# Nanobody variants against a DUF6265 domain-containing protein

The target is a DUF6265 domain-containing protein from Alphaproteobacteria.

Target sequence: MKRLAALLLIAGCTSAPSSAREASLDWLTGCWENADDSYREVWSPSEQGYYFGYAVSLKDGAVSFFEQTRIDPGPPAVFNAYPAGKGLSPFPEISRTDTSISFAEPAHDYPQLIVYRKTEAGLSARISLEDGSSAQDFDFAPCPIPR

Starting nanobody, numbered sequentially rather than by an antibody scheme: EVQLVESGGGLVQPGGSLRLSCAASGRTSSIIIMAWYRQAPGKGRELVAGISGGRHTVYADSVKGRFTISRDNAKNTLYLQMNSLRPEDTAVYYCAALLRFIFEELLKDPNNLDYWGQGTLVTVSS

Structure prediction before any mutation:
Amino acid sequence: MKRLAALLLIAGCTSAPSSAREASLDWLTGCWENADDSYREVWSPSEQGYYFGYAVSLKDGAVSFFEQTRIDPGPPAVFNAYPAGKGLSPFPEISRTDTSISFAEPAHDYPQLIVYRKTEAGLSARISLEDGSSAQDFDFAPCPIPR
Amino acid sequence: EVQLVESGGGLVQPGGSLRLSCAASGRTSSIIIMAWYRQAPGKGRELVAGISGGRHTVYADSVKGRFTISRDNAKNTLYLQMNSLRPEDTAVYYCAALLRFIFEELLKDPNNLDYWGQGTLVTVSS
Repeated sequence: MKRLAALLLIAGCTSAPSSAREASLDWLTGCWENADDSYREVWSPSEQGYYFGYAVSLKDGAVSFFEQTRIDPGPPAVFNAYPAGKGLSPFPEISRTDTSISFAEPAHDYPQLIVYRKTEAGLSARISLEDGSSAQDFDFAPCPIPR
Repeated sequence: EVQLVESGGGLVQPGGSLRLSCAASGRTSSIIIMAWYRQAPGKGRELVAGISGGRHTVYADSVKGRFTISRDNAKNTLYLQMNSLRPEDTAVYYCAALLRFIFEELLKDPNNLDYWGQGTLVTVSS
């Protein structure tokens, strides 16, 4: 009885952790390019909730600008950008769905709000002021991951 | 490929006004950011004003309230309305463009811009 009671309590106490967050960012991973192939954004698979990335811009077939990125696990997740290797103030997550994530930092001049959304065709990004004004949309399609 | 050509520079008295224009050609539908920079003699090139495709504008503190940037997408033309001109506004004014977005604080480094015009001289002198 004491061994069975202890085993039942341990089994009950060792039940699997609460379900993982339903809204992973795995839909963000891969290679994404704009329609004229002048911009590419790449996100790694999750590494313990971290996502590592980069973006490049092309001019005459050569890299003209690069940016490194990282999303730290949460809560809240945090978007970090390193344009040309120089870190900016981070953007904490403010909301998430199964197919979107929003990052905001009102202390930035522009943008203050960054929204990634999985689309049927690929990926979209929206940048804006915190209240959604001055918004600009970017649409991306999948690309082969560079080897 | 984008080409940028500035016009509208000249000699003006202090307190006067000028409007600069920058005609863009080539892949103009791909332009995400346009901006004005200026270079005074013996100084580096500095941001004056920028405008994004989302119509967000930025101004250097020294010109805020006096200068207005605008963009006519149908004409592929960038404008700078310069009012209440001062002698310290004397410079060569350059139009610049990007086919990508960058964070606003990065516009202060001219090396982040890909396309440049040849410049137009503005002289503010009595």

Every structure here, and every verdict on whether a change helps or harms binding, is computed rather than measured.

## 1. p.His56Met

In the binder's CDR2, His56 rests against target Tyr110. Replacing it with methionine is expected to weaken the complex greatly, so the starting design remains the running best. The variant has no reliable modelled pose. A flexible chain may be a poor substitute for histidine's compact, polar ring.

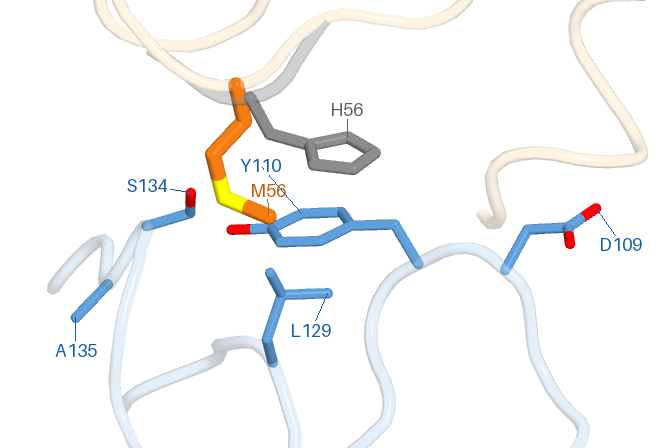
Binder p.His56Met overlaid on the earlier pose near target Asp109, Tyr110 and Leu129, with the old side chain gray, the new one orange and target residues blue. Only one of the repeated predictions is pictured each time, with dashes for its possible hydrogen bonds; the text follows the consensus of the predictions, so the two can differ.

## 2. p.Asp114Lys and p.Tyr115Leu

Both CDR3 residues lie against target Lys59, and Asp114 also hydrogen-bonds to that lysine and to target Ser64. In this model, the pair appears to leave the binder far worse at binding. No convincing pose emerges. Putting a positive charge beside Lys59 is a plausible cause, though losing the tyrosine ring could matter too.

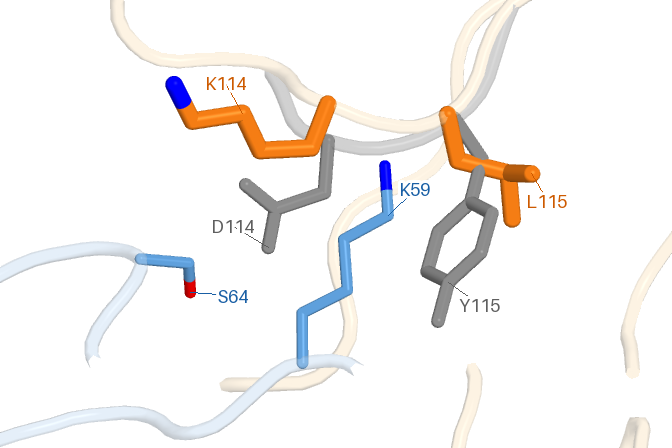
Binder p.Asp114Lys and p.Tyr115Leu overlaid on the earlier pose beside target Lys59 and Ser64.

## 3. p.Leu106Met and p.Asp114Tyr

In CDR3, Leu106 touches target Pro83, while Asp114 meets target Lys59 and Ser64. This variant versus the running best: much weaker predicted binding. Its placement is uncertain. Removing the acid next to Lys59 may hurt, but that effect cannot be separated from the methionine's.

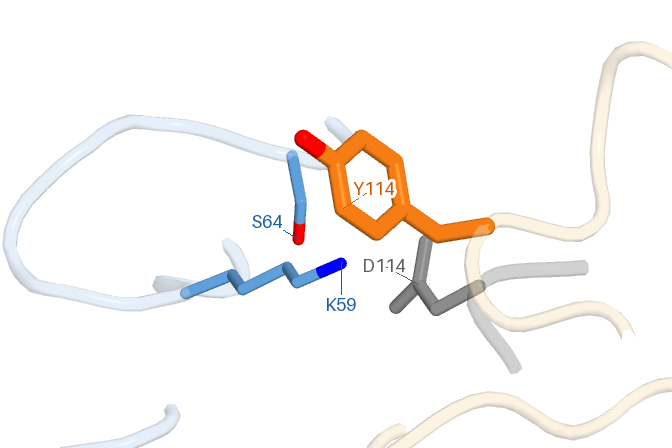
Binder p.Asp114Tyr with target Lys59 and Ser64.

## 4. p.Arg27Asn

Arg27, in CDR1, forms a salt bridge with target Asp36. With p.Arg27Asn installed, the nanobody is predicted to be a far inferior binder. There is no dependable pose to inspect, but short, neutral asparagine cannot form a salt bridge, which suggests that the charge pair matters.

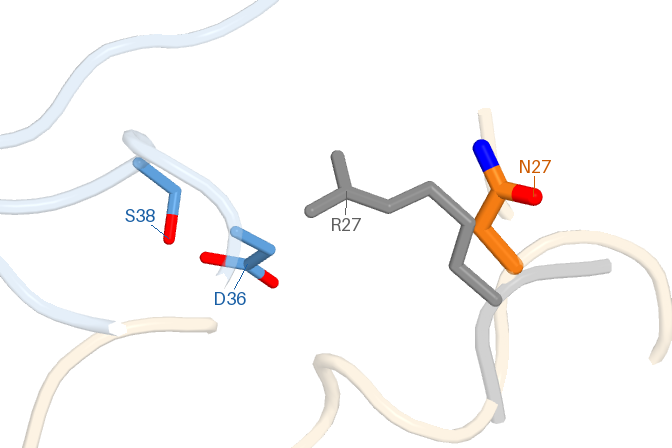
Binder p.Arg27Asn overlaid on the earlier pose near target Asp36 and Ser38.

## 5. p.Gly53Trp and p.His56Ser

In CDR2, Gly53 only grazes target Gln136, and His56 leans on target Tyr110. Together, these substitutions underperform the running best by a wide computed margin. The model cannot settle on a pose. Tryptophan may crowd the loop, serine may give up the ring contact, or both.

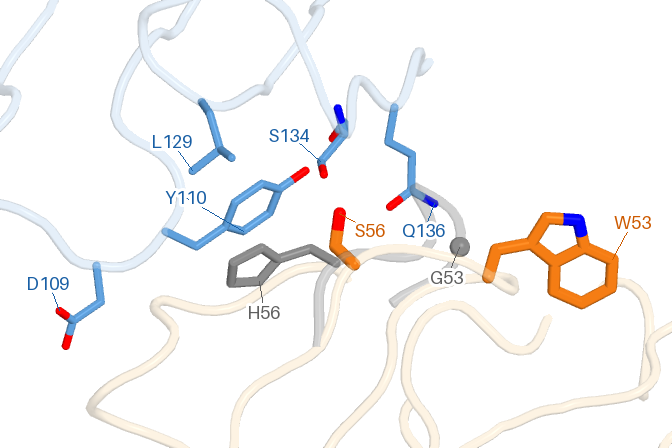
Binder p.Gly53Trp and p.His56Ser overlaid on the earlier pose near target Tyr110 and Gln136.

## 6. p.Arg100Lys and p.Asp114Leu

CDR3's Arg100 hydrogen-bonds to target Ser57 and lies against target Phe65, while Asp114 engages target Lys59 and Ser64. Relative to the running best, the pair is predicted to bind far worse. The new contacts are unresolved. Lysine keeps the charge but lacks arginine's flat guanidinium group, and leucine has no polar side chain, so either could be responsible.

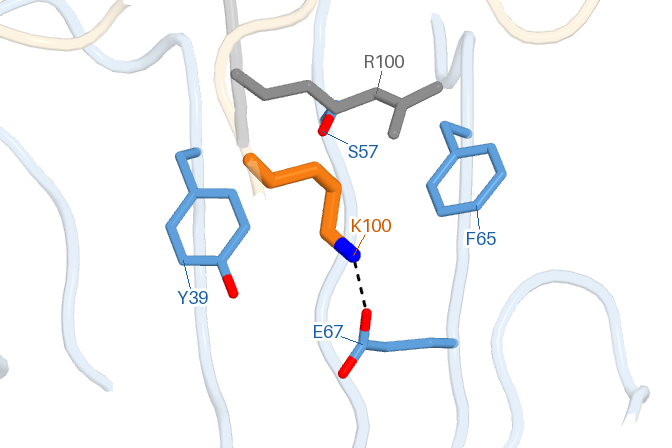
Binder p.Arg100Lys with target Ser57, Phe65 and Glu67.

## 7. p.Glu104Arg

Glu104, in CDR3, sits against target Asp109 and Tyr110, close to the aspartate's like charge, and shares a backbone hydrogen bond with Tyr110. The switch to arginine is expected to weaken the complex severely. No trustworthy pose results. Charge alone would suggest a gain, so perhaps the larger side chain disturbs the close backbone pairing.

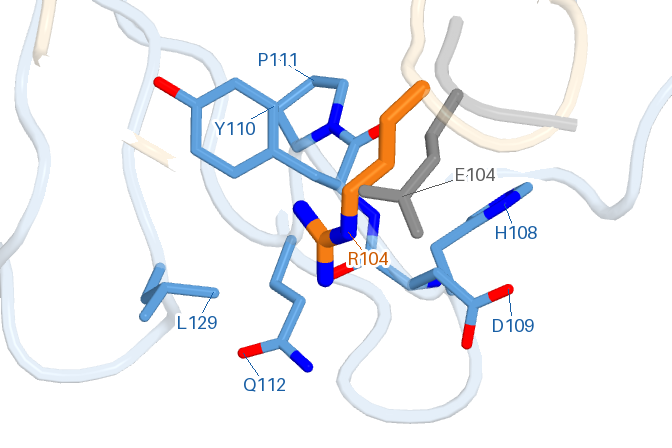
Binder p.Glu104Arg overlaid on the earlier pose near target His108, Asp109 and Tyr110.

## 8. p.His56Arg

This substitution puts a long, positive side chain where CDR2's His56 meets target Tyr110. In this model, it appears to leave the binder much worse at binding. The variant cannot be placed with confidence. As with methionine, a flexible chain may fail to reproduce the fit of the small ring.

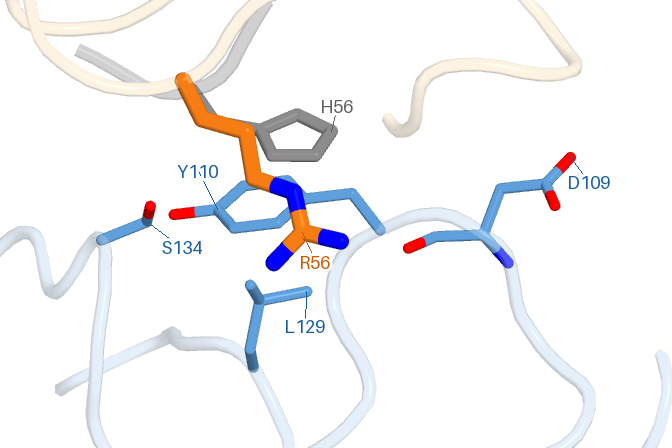
Binder p.His56Arg overlaid on the earlier pose near target Asp109 and Tyr110.

## 9. p.Ile102Val and p.Phe103Leu

In CDR3, Ile102 touches target Phe65, and Phe103 nestles among target Ala81, Leu88, Phe91, Pro111 and Ile114. Against the running best, predicted binding is far weaker. The pose is unreliable. Both replacements are still hydrophobic but smaller, so they may leave this nonpolar surface underfilled.

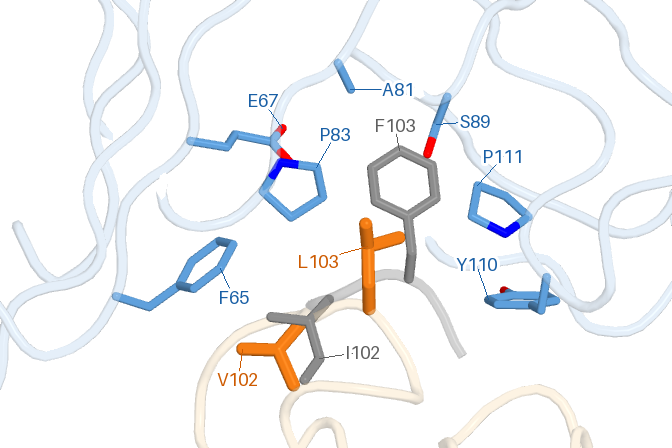
Binder p.Ile102Val and p.Phe103Leu with target Phe65, Ala81 and Pro111.

## 10. p.Arg100Leu and p.Phe103Ile

Binder Arg100 contacts target Ser57 and Phe65, and binder Phe103 occupies the hydrophobic patch around target Leu88. With both substitutions installed, the nanobody is expected to be a much poorer binder. It finds no well-defined pose. Leucine cannot make arginine's side-chain hydrogen bond, and branched isoleucine may fit poorly in a ring's place; their shares of the loss are unknown.

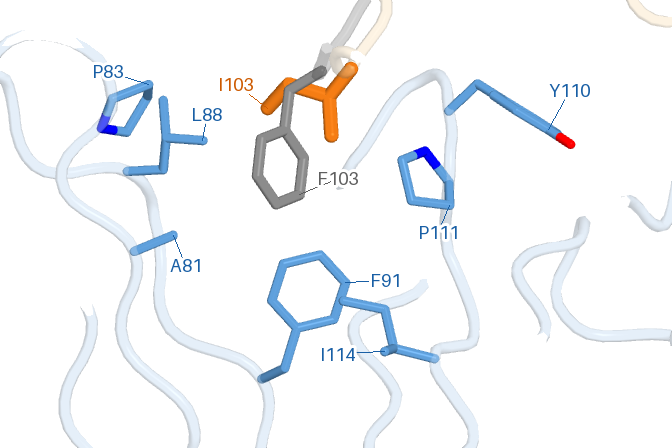
Binder p.Phe103Ile overlaid on the earlier pose among target Ala81, Leu88, Phe91 and Pro111.

## 11. p.Ser52Ile

Ser52, in CDR2, makes only glancing contact with target Tyr110 and Gln136. In the predicted standings, p.Ser52Ile outperforms the running best, and it is carried forward.

Ile52 now presses against Tyr110, probably giving the ring a nonpolar partner that serine could not supply. Elsewhere, binder Phe103 and Glu105 gain packing with target His108, and binder Glu104 adds a hydrogen bond to the Tyr110 backbone. The hydrogen bond from binder Ser30 to target Asp36 is lost, apparently at an affordable cost.

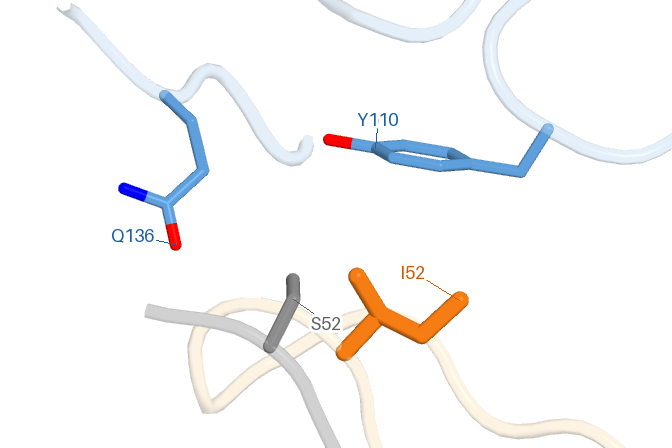
Binder p.Ser52Ile with target Tyr110 and Gln136.

## 12. p.His56Phe

With Ile52 in place, binder His56 still rests on target Tyr110. Relative to the running best, phenylalanine here is predicted to bind far worse. The new ring touches target Asp109, Tyr110 and Leu129, so lost packing does not explain the result. Taken with the other replacements, it suggests that histidine's polarity and shape both matter.

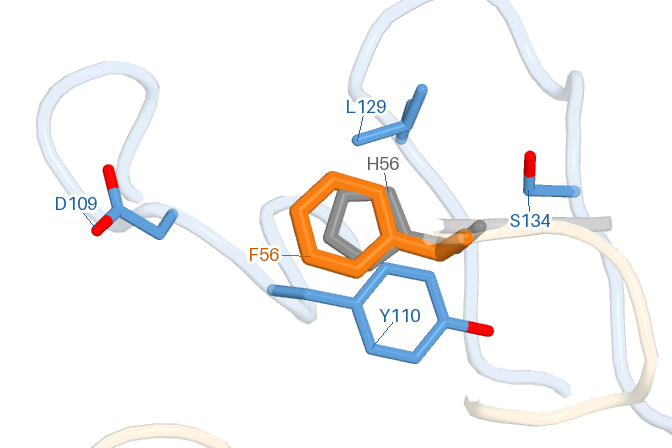
Binder p.His56Phe with target Asp109, Tyr110 and Leu129.

## 13. p.Phe101Asn

CDR3's Phe101 fits against target Tyr110, Pro111 and Ile127. Replacing it with asparagine is expected to weaken the complex. Asn101 holds no consistent contact with the target. Binder Ile102 also loses its packing with target Phe65, as do binder Phe103 and Glu105 with target His108. The ring probably both covers hydrophobic surface and positions its neighbours.

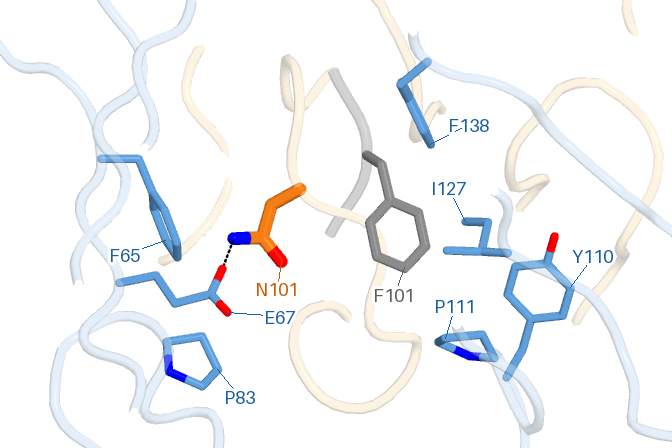
Binder p.Phe101Asn with target Tyr110, Pro111, Ile127 and Phe138.

## 14. p.Gly53Arg and p.Phe101Asp

Binder Gly53 brushes target Gln136, while binder Phe101 covers target Tyr110, Pro111 and Ile127. In this model, the two charged replacements appear to leave the binder far worse at binding. It docks differently, with Asp101 against target Phe65 and Arg53 only skimming the surface. An acid probably suits the original hydrophobic site poorly, though the arginine may contribute.

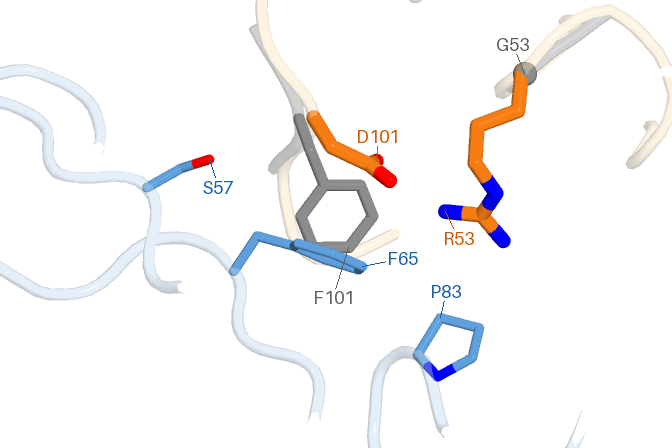
Binder p.Gly53Arg and p.Phe101Asp near target Ser57, Phe65 and Pro83, with the old binder overlaid on the new pose.

## 15. p.Arg55Gly and p.Asn112Tyr

Arg55 in CDR2 hardly reaches target Ser134, and Asn112 in CDR3 just grazes target Phe65. This pair outperforms the running best by a large predicted margin, and both substitutions are carried forward alongside Ile52.

Tyr112 lies against target Phe65 and Ala84. Gly55 itself makes little contact, but neighbouring Gly54 gains a backbone-to-backbone hydrogen bond with Ser134, and binder Arg100 gains a hydrogen bond to target Ser64. The tyrosine may extend the nonpolar interface while glycine lets CDR2 settle, but neither is tested alone.

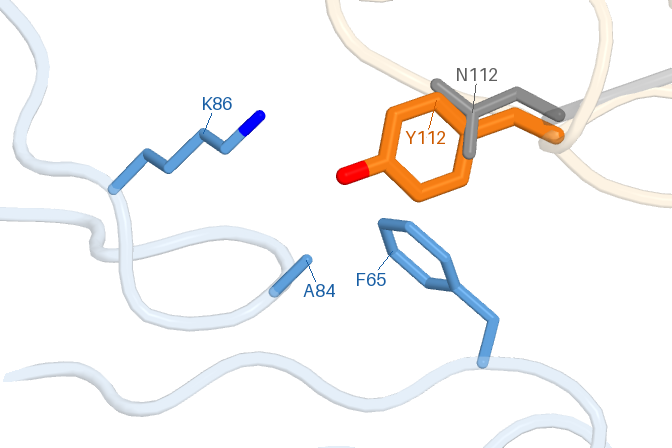
Binder p.Asn112Tyr with target Phe65, Ala84 and Lys86.

## 16. p.Gly53Asn and p.Leu106Asn

Binder Gly53 lightly touches target Tyr110, Ser134 and Gln136, and binder Leu106 now spans target Phe65 and Pro83. This variant versus the running best: far weaker computed binding, so neither substitution is kept.

Asn53 contacts and hydrogen-bonds to Gln136, while Asn106 keeps only Pro83. Binder Gly54 loses its backbone-to-backbone bond with Ser134, although it and His56 form other hydrogen bonds to that serine. The lost hydrophobic contact, the rearranged CDR2 or both could account for the drop.

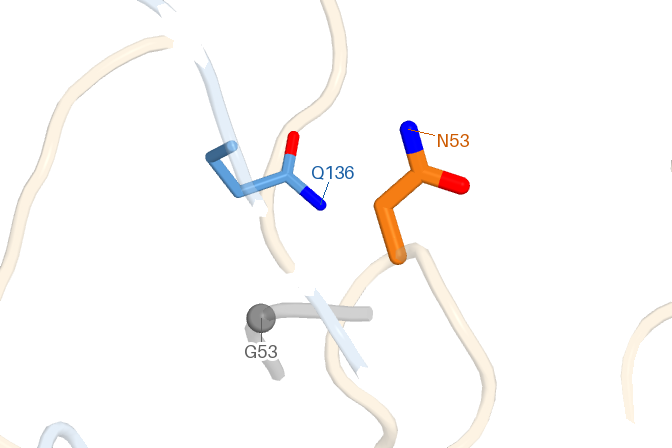
Binder p.Gly53Asn beside target Gln136, with the old binder overlaid on the new pose.

## What this target wants from a binder

The best design overall is variant 15, which carries p.Ser52Ile, p.Arg55Gly and p.Asn112Tyr. It is predicted to bind far better than the start, and its interface is modelled with confidence.

Final sequence: EVQLVESGGGLVQPGGSLRLSCAASGRTSSIIIMAWYRQAPGKGRELVAGIIGGGHTVYADSVKGRFTISRDNAKNTLYLQMNSLRPEDTAVYYCAALLRFIFEELLKDPNYLDYWGQGTLVTVSS

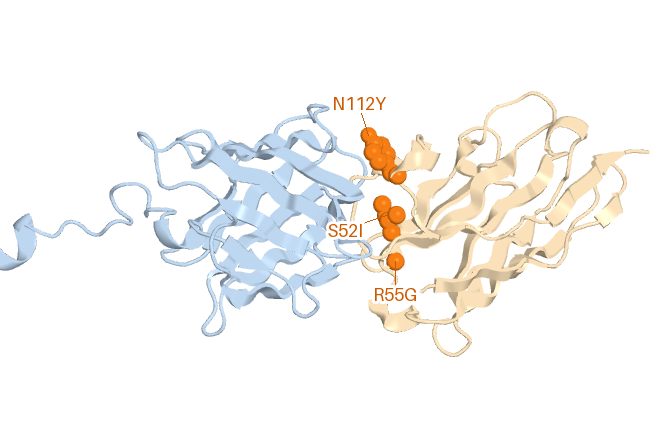
The whole final complex, with the target pale blue, the binder pale orange and side chains that differ from the start as orange spheres.

The predictions favor a large hydrophobic core in CDR3. Binder Phe101 covers target Tyr110, Pro111 and Ile127, binder Phe103 fills the patch around target Leu88 and Phe91, and binder Ile102, Leu106 and Tyr112 gather around target Phe65. Of these, only Phe101 is tested alone.

In CDR2, they favor nonpolar Ile52 and the small polar ring of His56 against target Tyr110, with glycines between them and a backbone hydrogen bond to target Ser134. Around this core, they favor keeping binder Arg27 paired with target Asp36 and binder Glu104 beside Tyr110. Evidence from paired substitutions also supports Arg100 near target Ser64 and Phe65, and Asp114 and Tyr115 against target Lys59.

They disfavor shrinking the CDR3 hydrophobes or making them polar, replacing His56, removing the Arg27 salt bridge, and swapping Glu104 for arginine despite the nearby target Asp109. Larger residues at binder position 53 also deserve caution, although each one comes with a second substitution that could explain the predicted loss.